Comparing minibinder variants against an acyl-CoA thioester hydrolase

The target was an acyl-CoA thioester hydrolase: MQTRWDDNDQYGHINNVTYLSYIDTVITLWQIEQGMDLGGDAGMRFLVVESGCTYHAEARFPDTLHAGIRVGKLGNSSARFEVGLFRNDDETACVEGFFVHVAVDAETRPMRIPEPERSKIEAILAS

The starting minibinder was: MLDPYGGAKYKRLRRIAERDPSVRLVEREVDDPDGFRLRISKLEREEDGRLRIVAFAVFELRRRR

All structures and changes in binding described here were predicted by computer, and none was measured.

The first trial, Y5I with V58L, ranked worse than the start, which remained the baseline, or best design so far. Binder Tyr5 had spread over a patch including target Arg70 and Phe86 and hydrogen-bonded to target Glu96, while binder Val58 had rested on target Val26 and Leu29. The variant could not be placed reliably, so neither edit could be singled out.

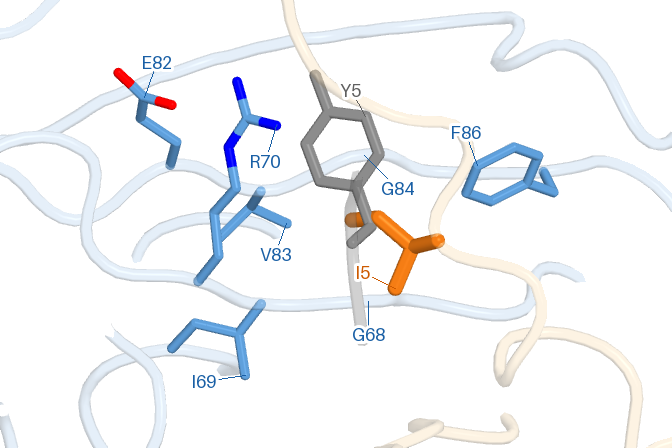
Y5I near target Gly68, Arg70 and Phe86, with the old side chain gray, the new one orange and target residues blue. Only one of the repeated predictions is pictured each time, with dashes for its possible hydrogen bonds; only those that persist from model to model count as bonds in the text.

L2R with R28I came out far behind in the prediction. Binder Leu2 had made no lasting contact, whereas Arg28, on the binder's first strand, had formed a salt bridge with target Glu33. Losing that charge pair was a plausible cause, though the variant's position was uncertain.

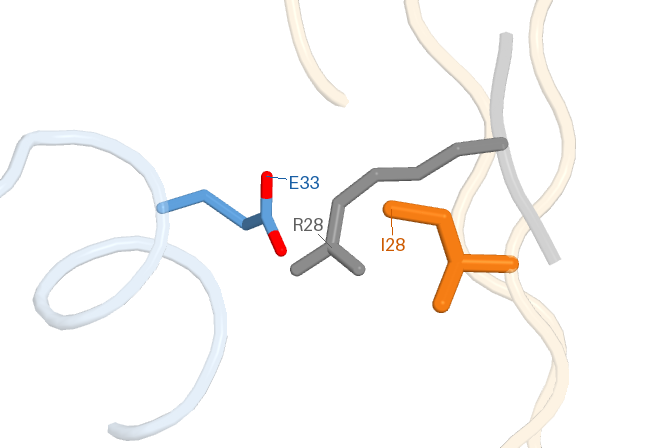
R28I beside target Glu33.

K11P with F36N was predicted to bind better and became the baseline. Binder position 11 had no persistent contact before or after, and Asn36 gave up the packing of Phe36 against target Thr3. The contacts did not explain the gain.

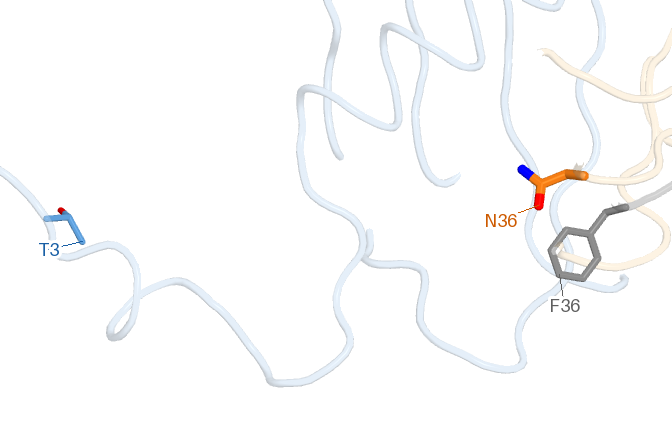
F36N beside target Thr3.

With F59T and E60L, the modelled interface improved, and both edits were kept. On the binder's third strand, Thr59 still lay against target His66 and added a hydrogen bond that a phenyl ring could not offer. Binder Leu60 preserved the backbone hydrogen bond to target Leu65. The new polar contact may have helped, but its effect could not be separated from that of removing the neighbouring charge.

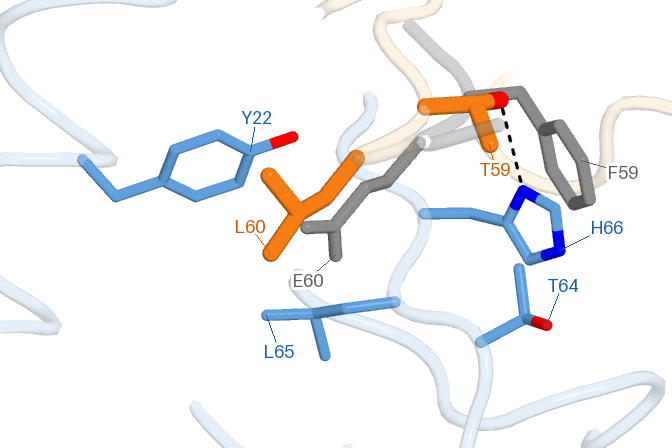
F59T and E60L with target Tyr22, Thr64, Leu65 and His66.

Pairing K9N with F56E gave a large predicted loss. Binder Lys9 had touched target Phe86 and formed a salt bridge with target Glu91, and binder Phe56 had nestled among target Leu29, Trp30, Glu33 and Ile69. No dependable structure emerged, but a carboxylate would probably suit that mostly hydrophobic site poorly, especially beside another glutamate.

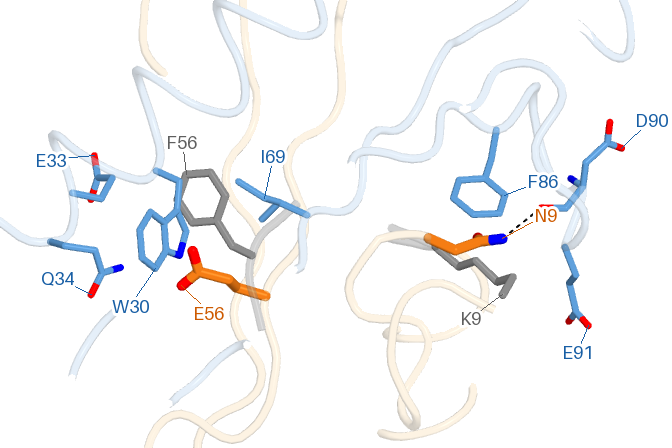
K9N and F56E with target residues including Trp30, Glu33, Phe86 and Glu91.

D32Q with R65F ranked about level with the baseline and was not kept. Binder position 32 only grazed target Thr25 in either form, and position 65 stayed free of regular contact. Binder Tyr5 and Arg28 lost some packing, at no evident net cost.

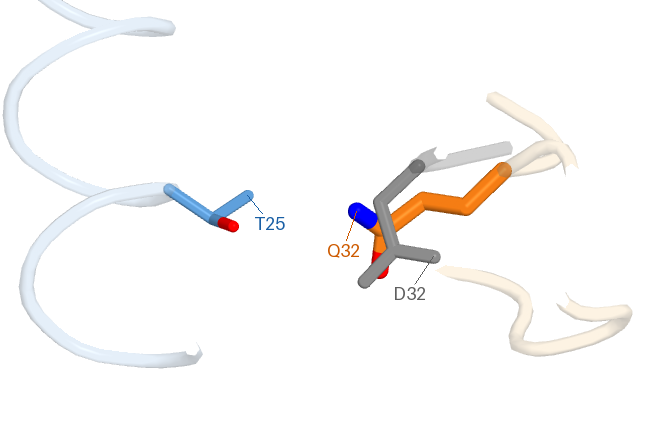
D32Q beside target Thr25.

The trial of K42L and R64Y ranked far worse. Lys42, on the binder's second strand, had formed a salt bridge with target Glu33; leucine could lean on that glutamate but could not balance its charge. Since binder position 64 engaged the target in neither form, the missing salt bridge was the likelier cause.

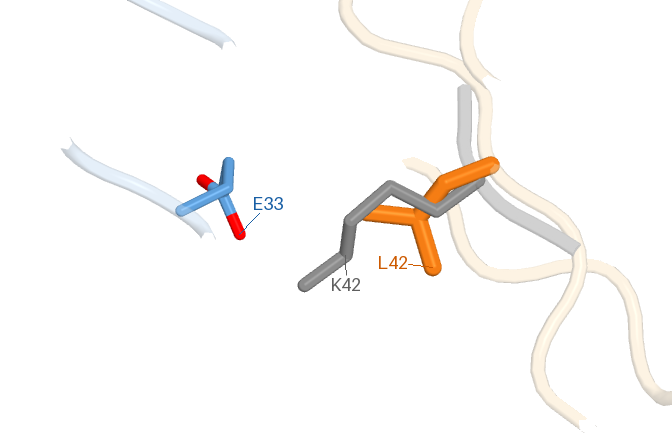
K42L beside target Glu33.

Under Y10K and V54W, the modelled interface deteriorated sharply. Binder Tyr10 had only brushed target His66, and binder Val54 had lain just within reach of target Ala123 and Ile124. Tryptophan may have been too bulky, or lysine unsuitable, but without a trustworthy placement both ideas remained guesses.

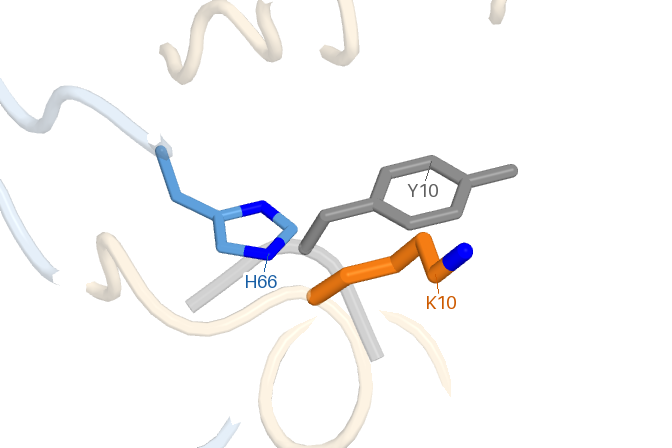
Y10K beside target His66.

Y5E with K9S came out ahead in the prediction and became the baseline. In the binder's opening loop, Glu5 gave up the tyrosine's broad packing and sat near the like charge of target Glu96. Binder Ser9 still touched target Phe86 but had no salt bridge to target Glu91. Locally these looked like losses, yet the binder shifted: the backbone of its Asp3 and Pro4 hydrogen-bonded to target Arg70, and its Pro11 met target Asp89. The gain may have come from this repositioning.

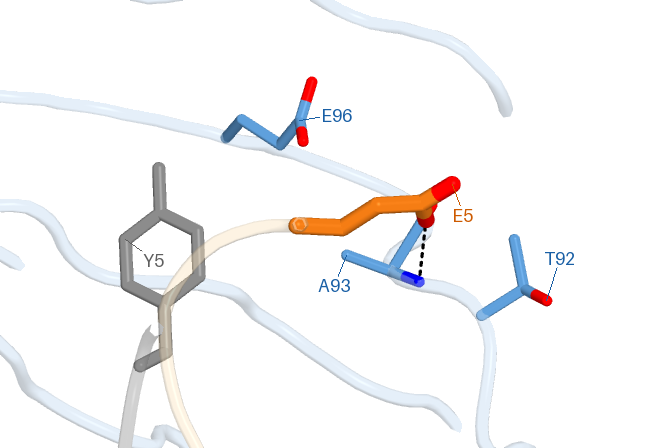
Y5E near target Thr92, Ala93 and Glu96, with the old binder laid onto the new pose.

V58R alone was predicted to bind far worse. Binder Val58 had fitted against target Val26 and Leu29 while its backbone hydrogen-bonded to target Tyr22 and Ala67. The variant had no reliable bound arrangement, but a long, charged side chain probably could not fit this hydrophobic spot without disturbing the strand pairing.

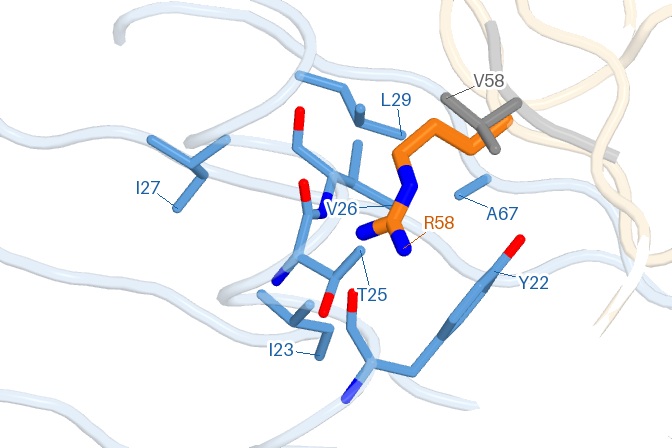
V58R near target Tyr22, Val26, Leu29 and Ala67, with the variant laid onto the earlier design's pose.

A8V with R64E left the prediction essentially unchanged, and the baseline stood. Binder Val8 skimmed target Gly68 and Phe86 as alanine had, now also grazing target Ile69, and binder Glu64 found no partner. Elsewhere, binder Asp3 lost its hydrogen bond to target Arg70 and binder Glu5 was no longer close to target Glu96, changes that may have offset each other.

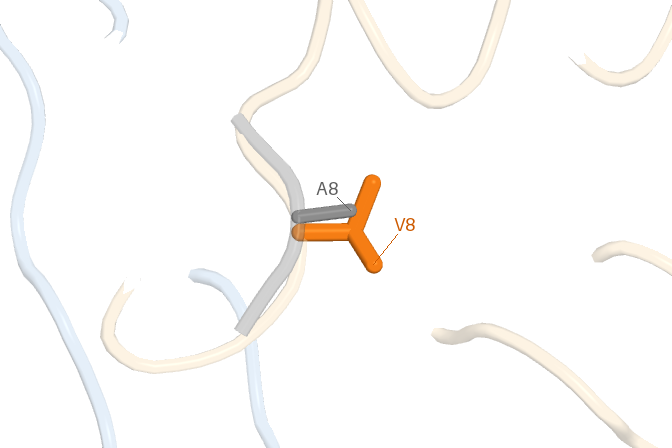
A8V, with no target residue near enough to be drawn.

Y10A brought a predicted gain and was carried forward. Tyr10, in the binder's helix, had by now settled against target His66, which alanine scarcely reached. However, binder Ser9 and Pro11 gained contact with that histidine, Pro11 leaving target Asp89, and the backbone of binder Leu60 hydrogen-bonded to target Tyr22. Removing the large ring seemed to let its neighbours sit closer.

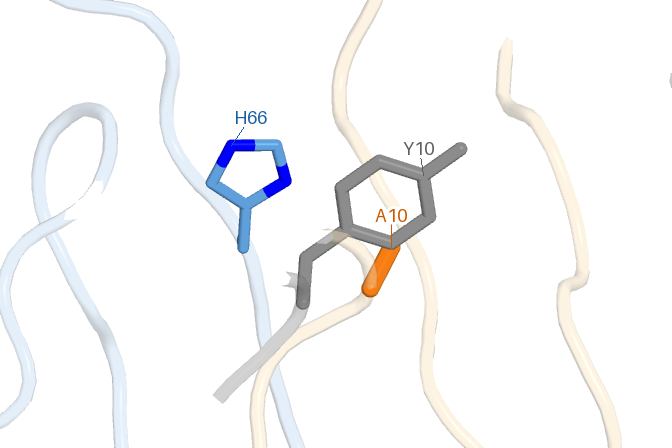
Y10A beside target His66.

D3E with R12M ranked about the same and was set aside. Binder position 3 held no stable contact either way. Binder Arg12 had formed a salt bridge with target Glu91, whereas Met12 lay against target Phe86 and Glu91, so added packing may have made up for the lost charge pair.

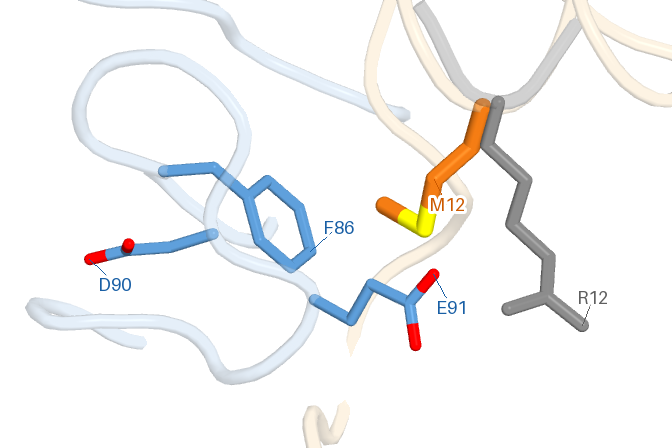
R12M with target Phe86, Asp90 and Glu91.

F56R with T59I fell far behind in the prediction. The first edit put a charge where binder Phe56 had met target Leu29, Trp30 and Ile69, and the second removed the hydroxyl from binder Thr59, the hydrogen-bond partner of target His66. Either could have hurt, and the modelled complex was too uncertain to distinguish them.

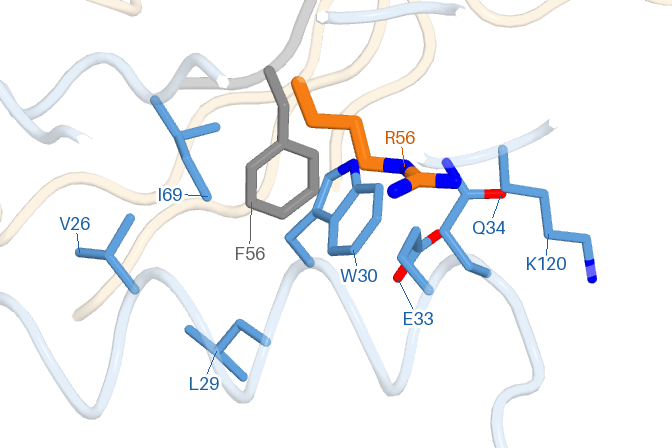
F56R near target Leu29, Trp30, Glu33 and Ile69, with the variant laid onto the earlier design's pose.

D32R with R52K made no clear predicted difference, so the baseline was retained. Binder Arg32 made only glancing contact with target Thr25 and Leu29. Binder Lys52 lost the arginine's hydrogen bond to the backbone of target Ser119 and its packing with target Ala123, suggesting that these contacts were dispensable.

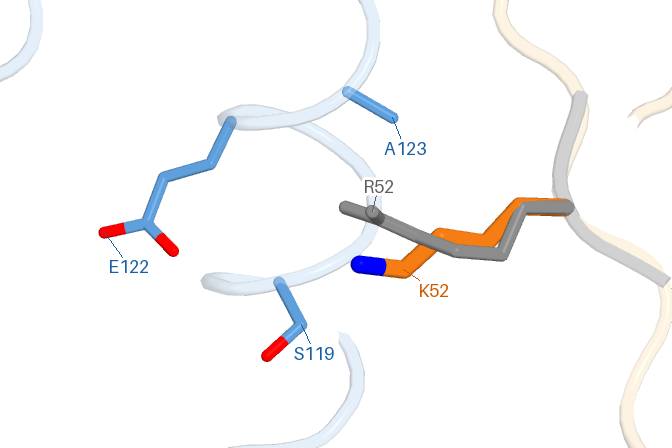
R52K with target Ser119, Glu122 and Ala123.

The single edit A10G ranked worse. Glycine and alanine both only brushed target His66, so the contacts offered no explanation. Glycine's flexibility may have loosened the binder's helix, which would make alanine a useful compromise: less bulky than tyrosine, yet well suited to a helix.

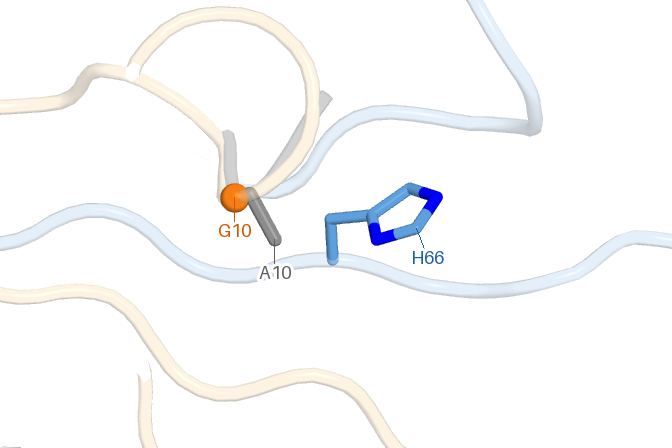
A10G beside target His66.

V54L with F56R was predicted to bind far worse. Binder Val54 had been at the fringe of target Ala123 and Ile124, while binder Phe56 had combined hydrophobic packing with a backbone hydrogen bond to target Ile69. The new contacts could not be established. Every trial placing a charge at position 56 had lost heavily, which implicated that position, although it was never edited alone.

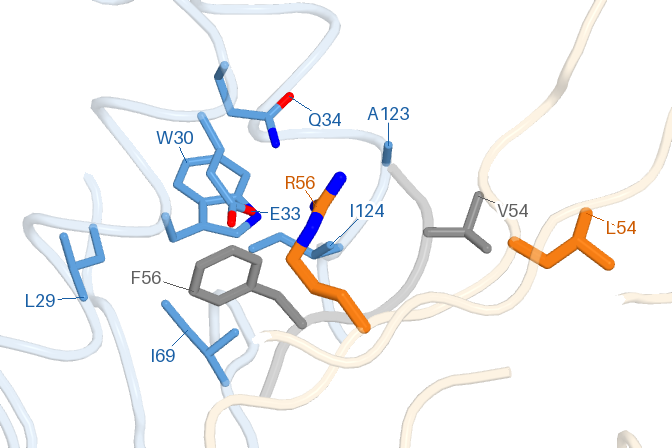
F56R and V54L with target residues including Leu29, Trp30, Ile69, Ala123 and Ile124.

I53M with A57S produced a predicted loss. On the binder's third strand, Met53 lay against target Glu33 and Gln34 as isoleucine had. Binder Ser57 hydrogen-bonded to the backbone of target Ala67, which alanine had only lightly touched. These contacts did not account for the loss, although a new hydrogen bond need not repay the cost of taking a hydroxyl out of water.

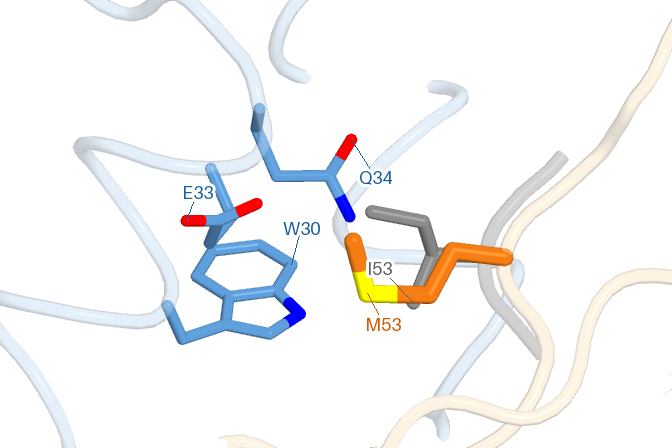
I53M with target Trp30, Glu33 and Gln34.

The best design overall carried Y5E, K9S, Y10A, K11P, F36N, F59T and E60L. It ranked far better than the start, and its interface was predicted with confidence.

Its sequence was: MLDPEGGASAPRLRRIAERDPSVRLVEREVDDPDGNRLRISKLEREEDGRLRIVAFAVTLLRRRR

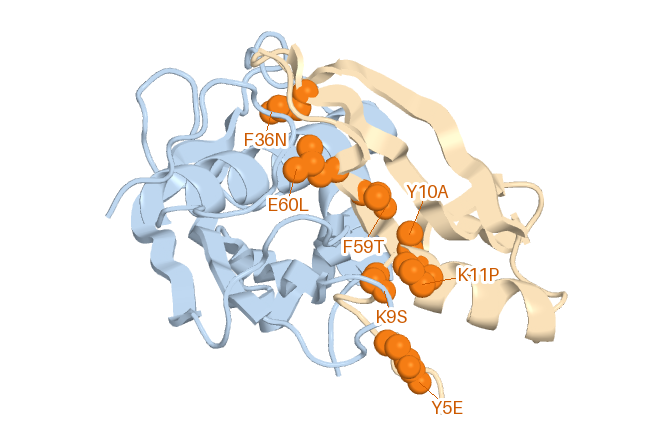
The whole final complex, with the target pale blue, the binder pale orange and the side chains that differ from the start as orange spheres.

The predictions favored a binder whose third strand paired with the target's backbone, joining binder positions 56, 58 and 60 to target Ile69, Ala67 and Leu65. Along that strand they favored hydrophobic side chains: an aromatic Phe56 against target Leu29 and Trp30, a compact Val58 against target Tyr22, Val26 and Leu29, and Leu60 against target Tyr22. Binder Thr59 supplied a small polar partner for target His66, though its benefit was seen only together with Leu60.

Around this core, the predictions favored positive side chains at binder positions 28 and 42, facing target Glu33, and alanine at position 10, with binder Ser9 and Pro11 close to target His66. Binder Arg12 and Arg15 paired with target Glu91, although position 12 appeared tolerant of change, as did 32, 52 and the chain's tail. The clearest thing to avoid was arginine at binder position 58, with glycine at 10 a lesser liability. The paired edits also argued against a charge at 56 and against hydrophobic replacements for the binder's salt-bridge partners of target Glu33.